# Side-chain changes in a nanobody modelled against a CAAX prenyl protease 2-like protein

The surface covered by the binder is built from helical segments and adjoining loops, where aromatic and aliphatic side chains lie among arginines and exposed backbone groups. It belongs to a CAAX prenyl protease 2/Lysostaphin resistance protein A-like domain-containing protein, of which the sequence below may be a single domain. The binder is a nanobody (VHH) of 119 residues. All structures and binding outcomes here are computed, not measured.

Target sequence: MIEKLKTYTSKLSFWWPIVLVPIWQELVFRYLPYRFIYLPIGKFWEVGLLSNIVFATLHWYIGKWFTIWAFLWGIILWWVMGRYGLIPAILLHSLVNVVDLRFGIRKLFRNKHGAEINGGL

Starting nanobody: QVKLQESGGGLVQPGGSLRLSCASSVPLSRFQRLGWYRQAPGKQRELVAGIDQYGDTVYADSVKGRFTISRDDAKNTVFLQMNSLTTEDTAVYYCNARETIGFFEKDYWGQGTQVTVSS

Predicted structure:
Amino acid sequence: MIEKLKTYTSKLSFWWPIVLVPIWQELVFRYLPYRFIYLPIGKFWEVGLLSNIVFATLHWYIGKWFTIWAFLWGIILWWVMGRYGLIPAILLHSLVNVVDLRFGIRKLFRNKHGAEINGGL
Amino acid sequence: QVKLQESGGGLVQPGGSLRLSCASSVPLSRFQRLGWYRQAPGKQRELVAGIDQYGDTVYADSVKGRFTISRDDAKNTVFLQMNSLTTEDTAVYYCNARETIGFFEKDYWGQGTQVTVSS
């Protein structure tokens, strides 16, 4: 019993930044603005860039260079959402987070205060 | 070459109904957004109804409950069913289709069809 609980907790810690974070972030920052703001207004990039600024600034605690990194990927993810839909955007976001975790990309963007960069987008 | 051809406009009495059609020369699946706009004399063109590639719809507040947008992908045609028409609905109605090309959106427009609601 206890060994199964420890295994599930460890698996959840591994899957959190790869699966759960991309799902809710793409829902909030891509699907909802697309469905409820872009579709009525018709201004694709104006809506996407404003939503993406909010998305990117949530990464400021990691560092300004990672915030820029997140903004650049947010542009790509917004385009993917608009062209191909939510599921492809989630999958691409998960892939980016796997790469970030596997290769330590956050270490390249360490801020001046020495804060360690952890996780994905 | 993408061509959009509207039909179904005309003169109708208040309370009447019209069904606008927009035939596309290419499959509708090419477009991420389809819609109907209208422009009354001296006014700006406004969105009346839109439908996206997933079937989600949007309507102007002034037409909600009276107008219905639909698409028939087998016939490459977009429809606007207009019920309970009033004189305020008098305008030229334009079909619009929007395609994503790279990072840009390209809009295609029909020539427009006149809808006149008059006693």

Numbering runs sequentially along each chain and follows no antibody scheme. In the starting model, the nanobody's CDR1 meets target Y38, L39 and R83. CDR2 covers target R35, L39, P40, G82 and G85, while CDR3 reaches target Y38, G42, F44, W45, W79 and R83. Framework residue L47 rests on target P40.

Each trial alters the best design so far, called the reference, and is compared with it. All changes are in the nanobody.

## 1. Q53->V

For Q53->V, the model expects binding to fall. In the reference, Q53 of CDR2 hydrogen-bonds to the backbone of target G82. Valine is shorter and has no polar side-chain group, and the variant cannot be placed on the target with confidence. The missing bond may matter in these surroundings, but without a reliable pose that is only an inference. Q53 is retained.

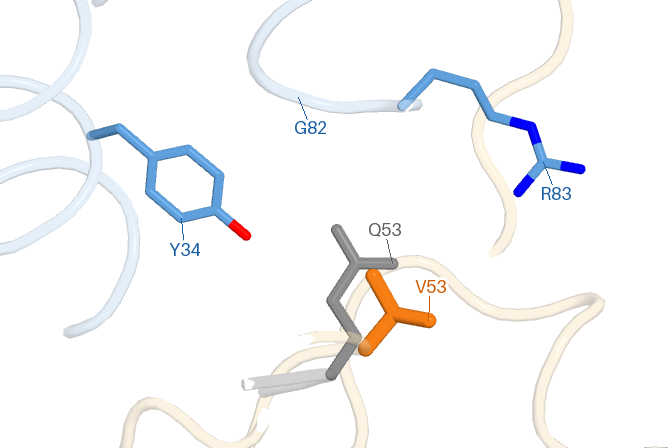
Q53->V beside target Y34, G82 and R83, with the old side chain in gray, the new one in orange and target residues in blue. Here and below, any dashes link polar atoms that lie close in one sampled model; the discussion ignores those that don't recur across predictions.

## 2. E105->D

E105->D likely disfavors complex formation, according to the model. E105, in CDR3, hydrogen-bonds to target Y38 and lies against target F44. Aspartate keeps the negative charge but is one methylene shorter, and no dependable pose emerges. Charge alone therefore seems insufficient, and the position may need the reach of glutamate. The reference is unchanged.

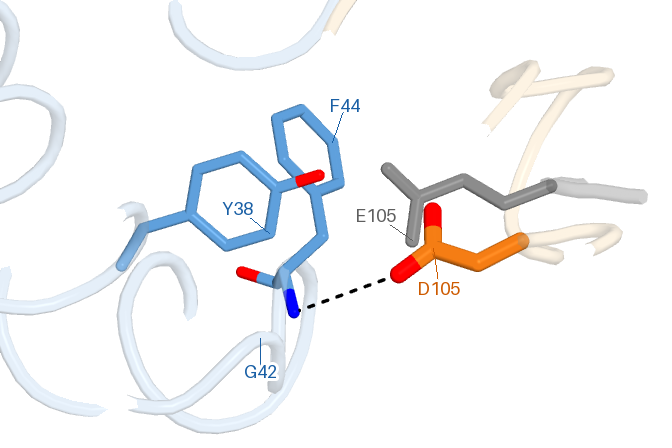
E105->D near target Y38, G42 and F44.

## 3. R33->Y

The R33->Y variant is predicted to bind less tightly than the reference. R33, in CDR1, lies along target Y38 and L39 and donates a hydrogen bond to the L39 backbone. With tyrosine, the position of the nanobody becomes uncertain. A broad, rigid ring may fit poorly where a flexible chain can bend around the target. The change is dropped.

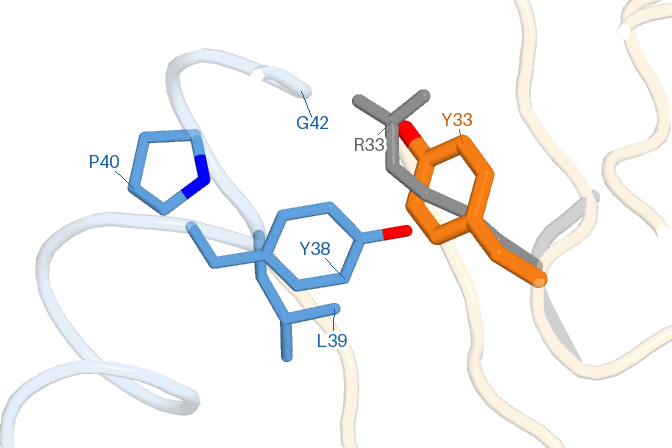
R33->Y with target Y38, L39, P40 and G42.

## 4. D52->W

With D52->W installed, the nanobody is expected to be an inferior binder. D52 of CDR2 sits against target L39. Although tryptophan offers a leucine far more nonpolar surface, the model finds no convincing arrangement for this complex. The indole may simply be too large for the space that aspartate occupies. D52 stays.

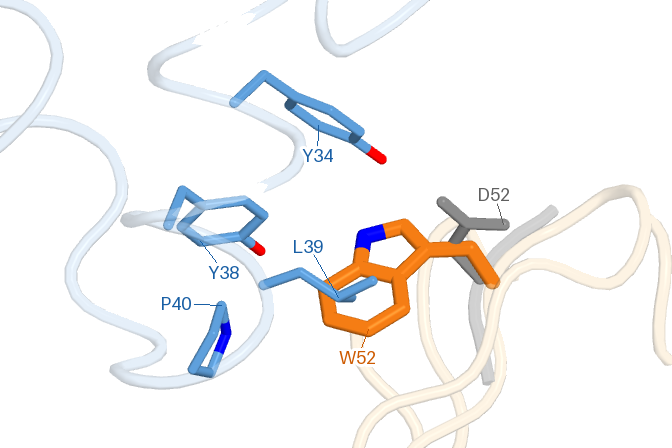
D52->W, with the variant laid onto the earlier design's pose, near target Y34, Y38, L39 and P40.

## 5. G102->I

With G102->I in place, the prediction is that the nanobody binds worse. G102 of CDR3 uses its backbone to hydrogen-bond to target W79, and the isoleucine variant has no reliable pose. A bulky, beta-branched side chain could crowd the target or favor an unsuitable loop shape, and these explanations cannot be separated here. The change is not kept.

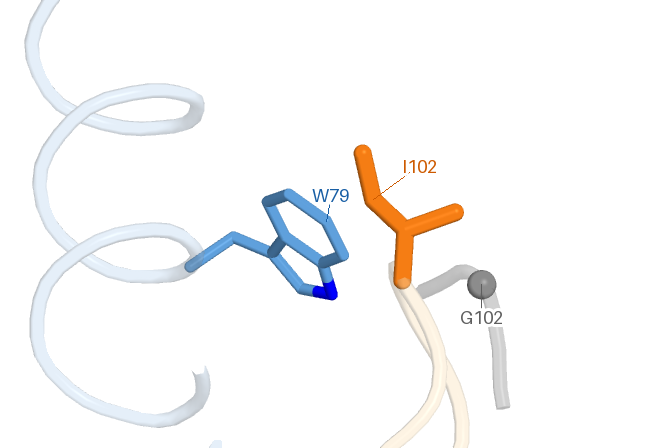
G102->I, with the variant laid onto the earlier design's pose, beside target W79.

## 6. D56->L

For D56->L, the model expects binding to rise. D56 of CDR2 contacts target R35 and forms a salt bridge with it. Leucine gives up the charge pairing but stays against R35 and also reaches target Y31 and L39.

A tyrosine ring, a leucine and the aliphatic stem of an arginine together make a largely nonpolar patch. Covering it is apparently worth more than the salt bridge, which must compete with hydration of both charges. This variant becomes the reference.

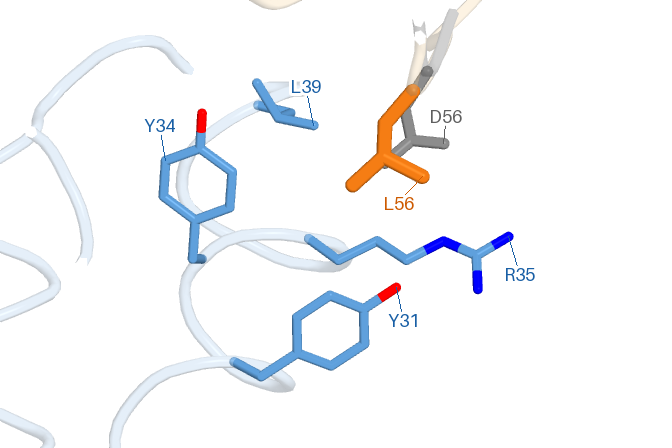
D56->L among target Y31, Y34, R35 and L39.

## 7. R33->L

R33->L is predicted to disfavor complex formation. In the current reference, R33 rests on target Y38 and hydrogen-bonds to the backbone of target L39. Leucine only grazes these residues. It seems to surrender the hydrogen bond without supplying close packing in return, so nonpolar character is not enough by itself. The reference keeps R33.

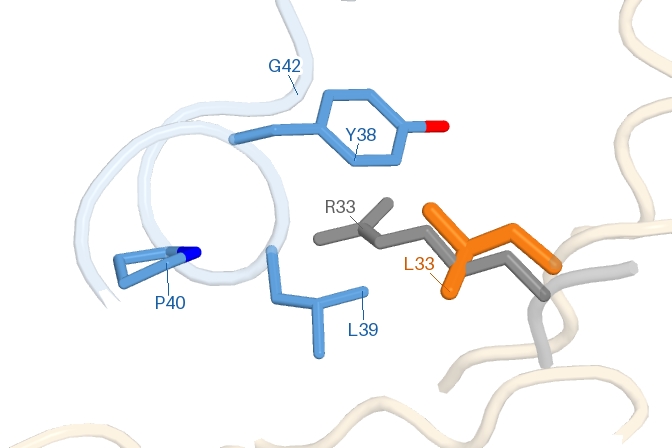
R33->L alongside target Y38, L39, P40 and G42.

## 8. Y54->N

The Y54->N variant is predicted to bind more tightly than the reference. Y54 of CDR2 lies on target G85 and hydrogen-bonds to the backbone of target Y84 and G85. Asparagine instead bonds to the backbone of target R83 and sits against Y84. Its short amide may suit the exposed backbone at this helix end.

The interface also shifts elsewhere. Nanobody R33 gains contact with target L39 and G42 and a hydrogen bond to the P40 backbone. In CDR3, G102 loses its backbone bond to target W79, and F103 loses its backbone bond to target W45 and its contact with W79. The gain may therefore reflect a broader repositioning as well as the local amide. N54 is carried forward.

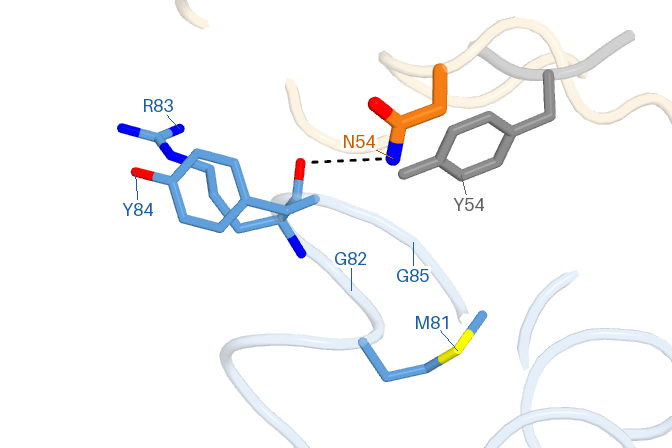
Y54->N beside the target stretch from M81 to G85.

## 9. R33->V

With R33->V installed, the nanobody is expected to be a superior binder. R33 at this stage hydrogen-bonds to the backbone of target L39 and P40 and contacts L39 and G42. Valine abandons those bonds and nestles against target Y38 and L39. Nanobody Q32 now contacts and hydrogen-bonds to target Y38, and R98 moves its backbone partner from target G42 to Y38. E105 loses contact with target K43 and F44.

Compact valine may fit where tyrosine and leucine do not, while leaving neighbors room to approach Y38. Those residues were tried before N54 was present, however, so the background could also contribute. V33 joins the reference.

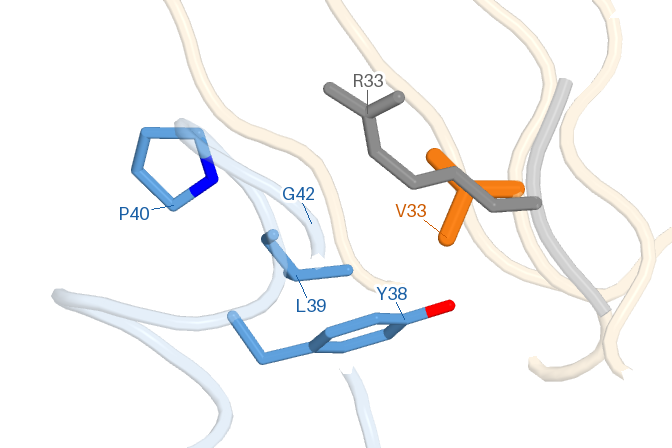
R33->V with target Y38, L39, P40 and G42.

## 10. Q53->V/G102->P/F104->E

With Q53->V/G102->P/F104->E in place, the prediction is that the nanobody binds better. In CDR2, Q53 hydrogen-bonds to the backbone of target G82 and R83, whereas V53 lies against R83. In CDR3, the backbone bond from G102 to target W45 gives way to a glancing contact by proline, which may stiffen the loop. F104 has no consistent target contact, but E104 bonds to W45 through its backbone.

Elsewhere, the backbone of nanobody S29 gains a hydrogen bond to target R83. Q32 trades its bond to target Y38 for bonds to Y34 and the G82 backbone and leaves F44, while E105 leaves target G42.

No single change can be credited. Q53->V alone is unfavorable in trial 1, so its effect may depend on context, or the accompanying changes may outweigh it. All three are carried forward.

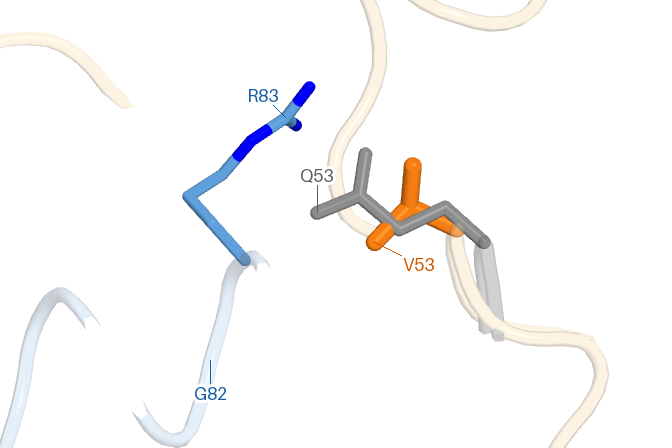
The Q53->V change of this trial beside target G82 and R83.

## 11. R98->Y

For R98->Y, the model expects binding to fall sharply. R98 of CDR3 hydrogen-bonds to the backbone of target Y38 and L39 and lies against Y38 and G42. The tyrosine variant cannot be docked with confidence. Arginine's long chain and guanidinium group are well suited to reaching neighboring backbone carbonyls, an arrangement that a rigid phenol probably cannot reproduce. R98 is retained.

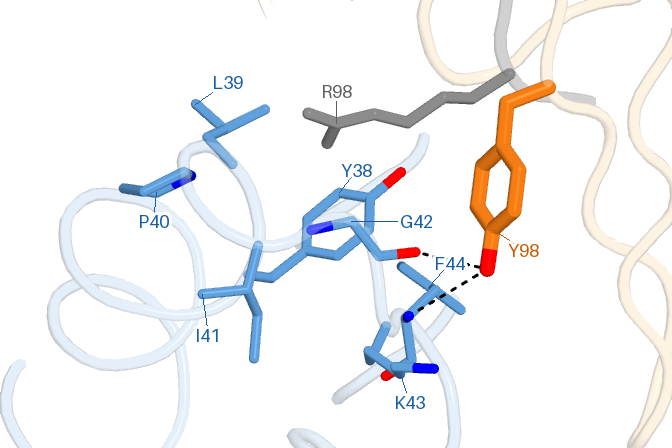
R98->Y facing the target stretch from Y38 to F44.

## 12. E104->R

E104->R likely leaves complex formation about unaffected in the model. Both residues hydrogen-bond to target W45 through the CDR3 backbone. That contact survives a reversal of charge, which suggests that the placement of the main chain matters more here than the side chain does. With no clear gain, the reference keeps E104.

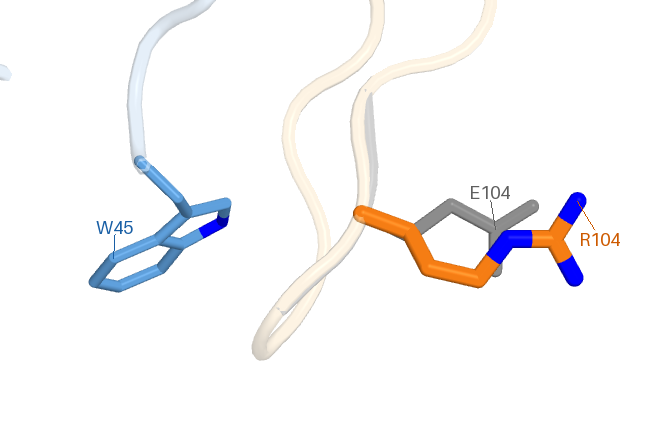
E104->R near target W45.

## 13. F31->M/P102->G/F103->K

The F31->M/P102->G/F103->K variant is predicted to bind less tightly than the reference. F31 of CDR1 only brushes target R83, and methionine makes no lasting contact. In CDR3, glycine at 102 restores a backbone bond to target W45, while lysine at 103, like phenylalanine, just skims W45.

Nanobody E105 gains a bond to the backbone of target F44. However, Q32 loses contact with target G82, T100 leaves target W45, and I101 loses its backbone bond to W45. A more flexible, rearranged CDR3 could be responsible, but this trial cannot assign the loss to any one change. None is kept.

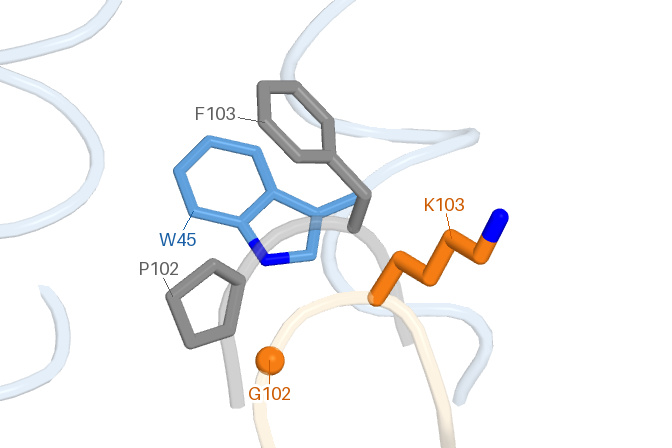
The F103->K and P102->G changes near target W45.

## 14. I101->L

With I101->L installed, the nanobody is expected to be a roughly equivalent binder. Either isomer at this CDR3 position hydrogen-bonds to target W45 through its backbone, so the branching of the side chain appears to matter little. Nanobody E105 gains a bond to the backbone of target F44, while N54 loses one to the backbone of target G82. I101 stays.

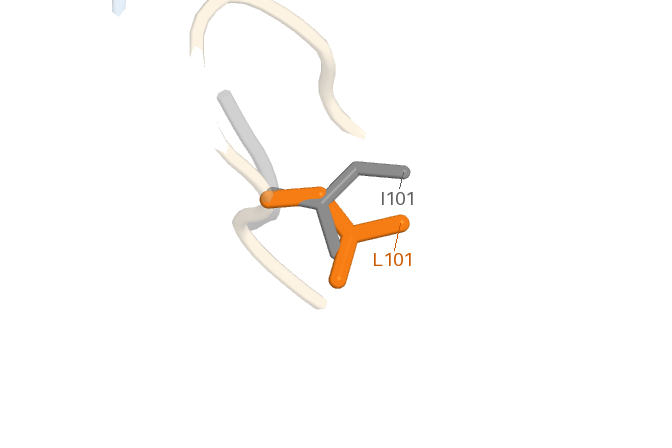
I101->L, with no target residue close enough to be drawn.

## 15. R98->I

With R98->I in place, the prediction is that the nanobody binds worse. Isoleucine makes only slight contact with target Y38, losing arginine's bonds to the Y38 and L39 backbone and its contact with G42. Nanobody E105 shifts its packing from target Y38 to F44 and bonds to the F44 backbone, evidently without making up the deficit.

Together with trial 11, this suggests that position 98 needs both length and hydrogen-bond donors. The reference is unchanged.

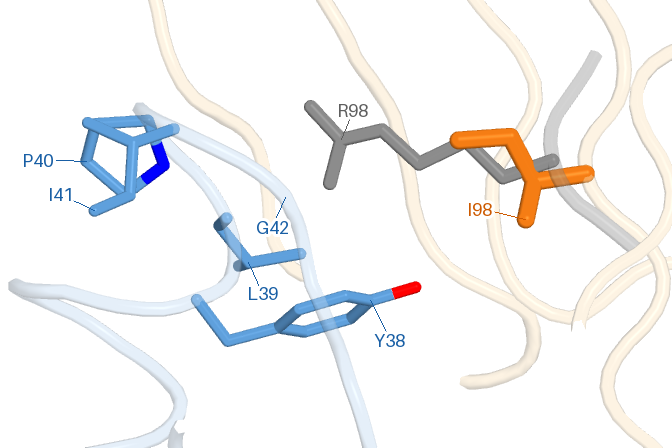
R98->I facing the target stretch from Y38 to G42.

## 16. F103->K

For F103->K, the model expects binding to fall. F103 of CDR3 touches target W45 only lightly, and lysine has no steady contact with the target. Neighboring E104 also loses its backbone bond to W45.

The phenylalanine may help to shape the loop, a role that its sparse target contacts would not reveal. This change could thus account for some of the loss in trial 13. F103 is retained.

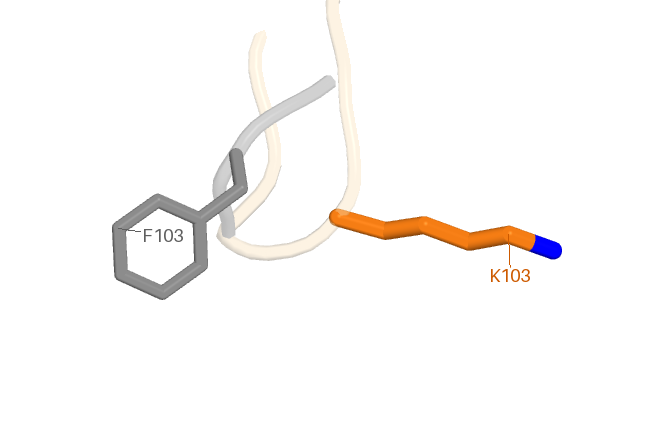
F103->K, with the old binder laid onto the new pose and no target residue close enough to be drawn.

## 17. S29->R

S29->R is predicted to leave complex formation essentially unaffected. Both residues hydrogen-bond to target R83 through the CDR1 backbone. Arginine also brings a positive charge close to R83, with no evident net cost, perhaps because the flexible side chains can turn toward solvent. The reference keeps S29.

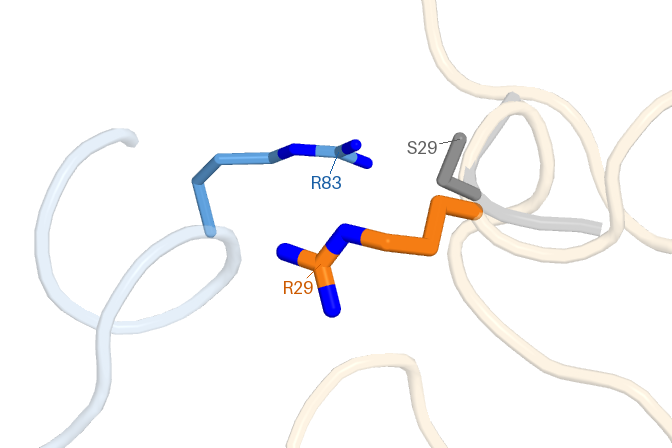
S29->R beside target R83.

## The best design

The best design overall is the one from trial 10, which carries R33->V/Q53->V/Y54->N/D56->L/G102->P/F104->E. It is predicted to bind far better than the starting nanobody, and its interface is modelled with confidence.

Final nanobody: QVKLQESGGGLVQPGGSLRLSCASSVPLSRFQVLGWYRQAPGKQRELVAGIDVNGLTVYADSVKGRFTISRDDAKNTVFLQMNSLTTEDTAVYYCNARETIPFEEKDYWGQGTQVTVSS

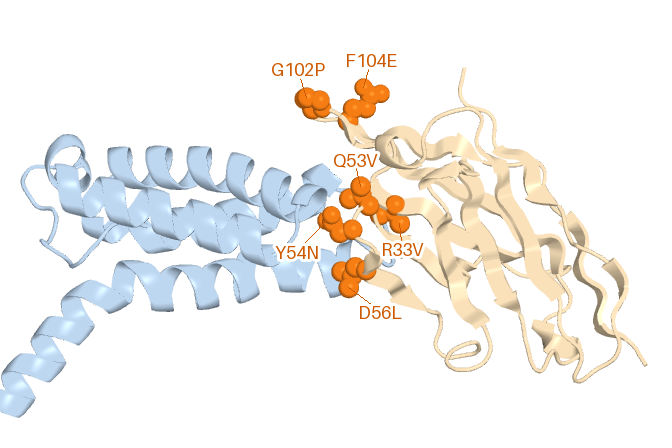
The whole final complex, with the target in pale blue, the binder in pale orange and the side chains that differ from the start as orange spheres.

## What this target wants from a binder

The predictions favor close nonpolar packing around target L39. Nanobody V33 covers target Y38 and L39, and L56 covers Y34, R35 and L39, with V58 on L39 and framework L47 on P40. Shape seems to count as much as hydrophobicity: leucine is preferred to a salt-bridging aspartate at 56, but valine is the only replacement favored at 33.

They also favor polar side chains of suitable reach. Nanobody R98 bonds to the backbone of target Y38 and L39, and E105 to Y38 and the K43 backbone. The short amide of N54 meets the backbone of target G82 and R83, beside V53 on R83. Q32 and D52 both hydrogen-bond to target Y34.

At target W45, the presentation of CDR3 appears to be what matters. Nanobody T100 lies against target F44, W45 and W79, while positions 101 and 104 bond to W45 through their backbones. Those positions, like 29, tolerate the replacements tried. V53, P102 and E104 are supported as a group, without separate evidence of a benefit from each.

The predictions argue against tyrosine or isoleucine at 98 and lysine at 103. In the earlier backgrounds where they were tried, they also disfavor tyrosine or leucine at 33, tryptophan at 52, isoleucine at 102, a shortened acid at 105, and valine at 53 on its own.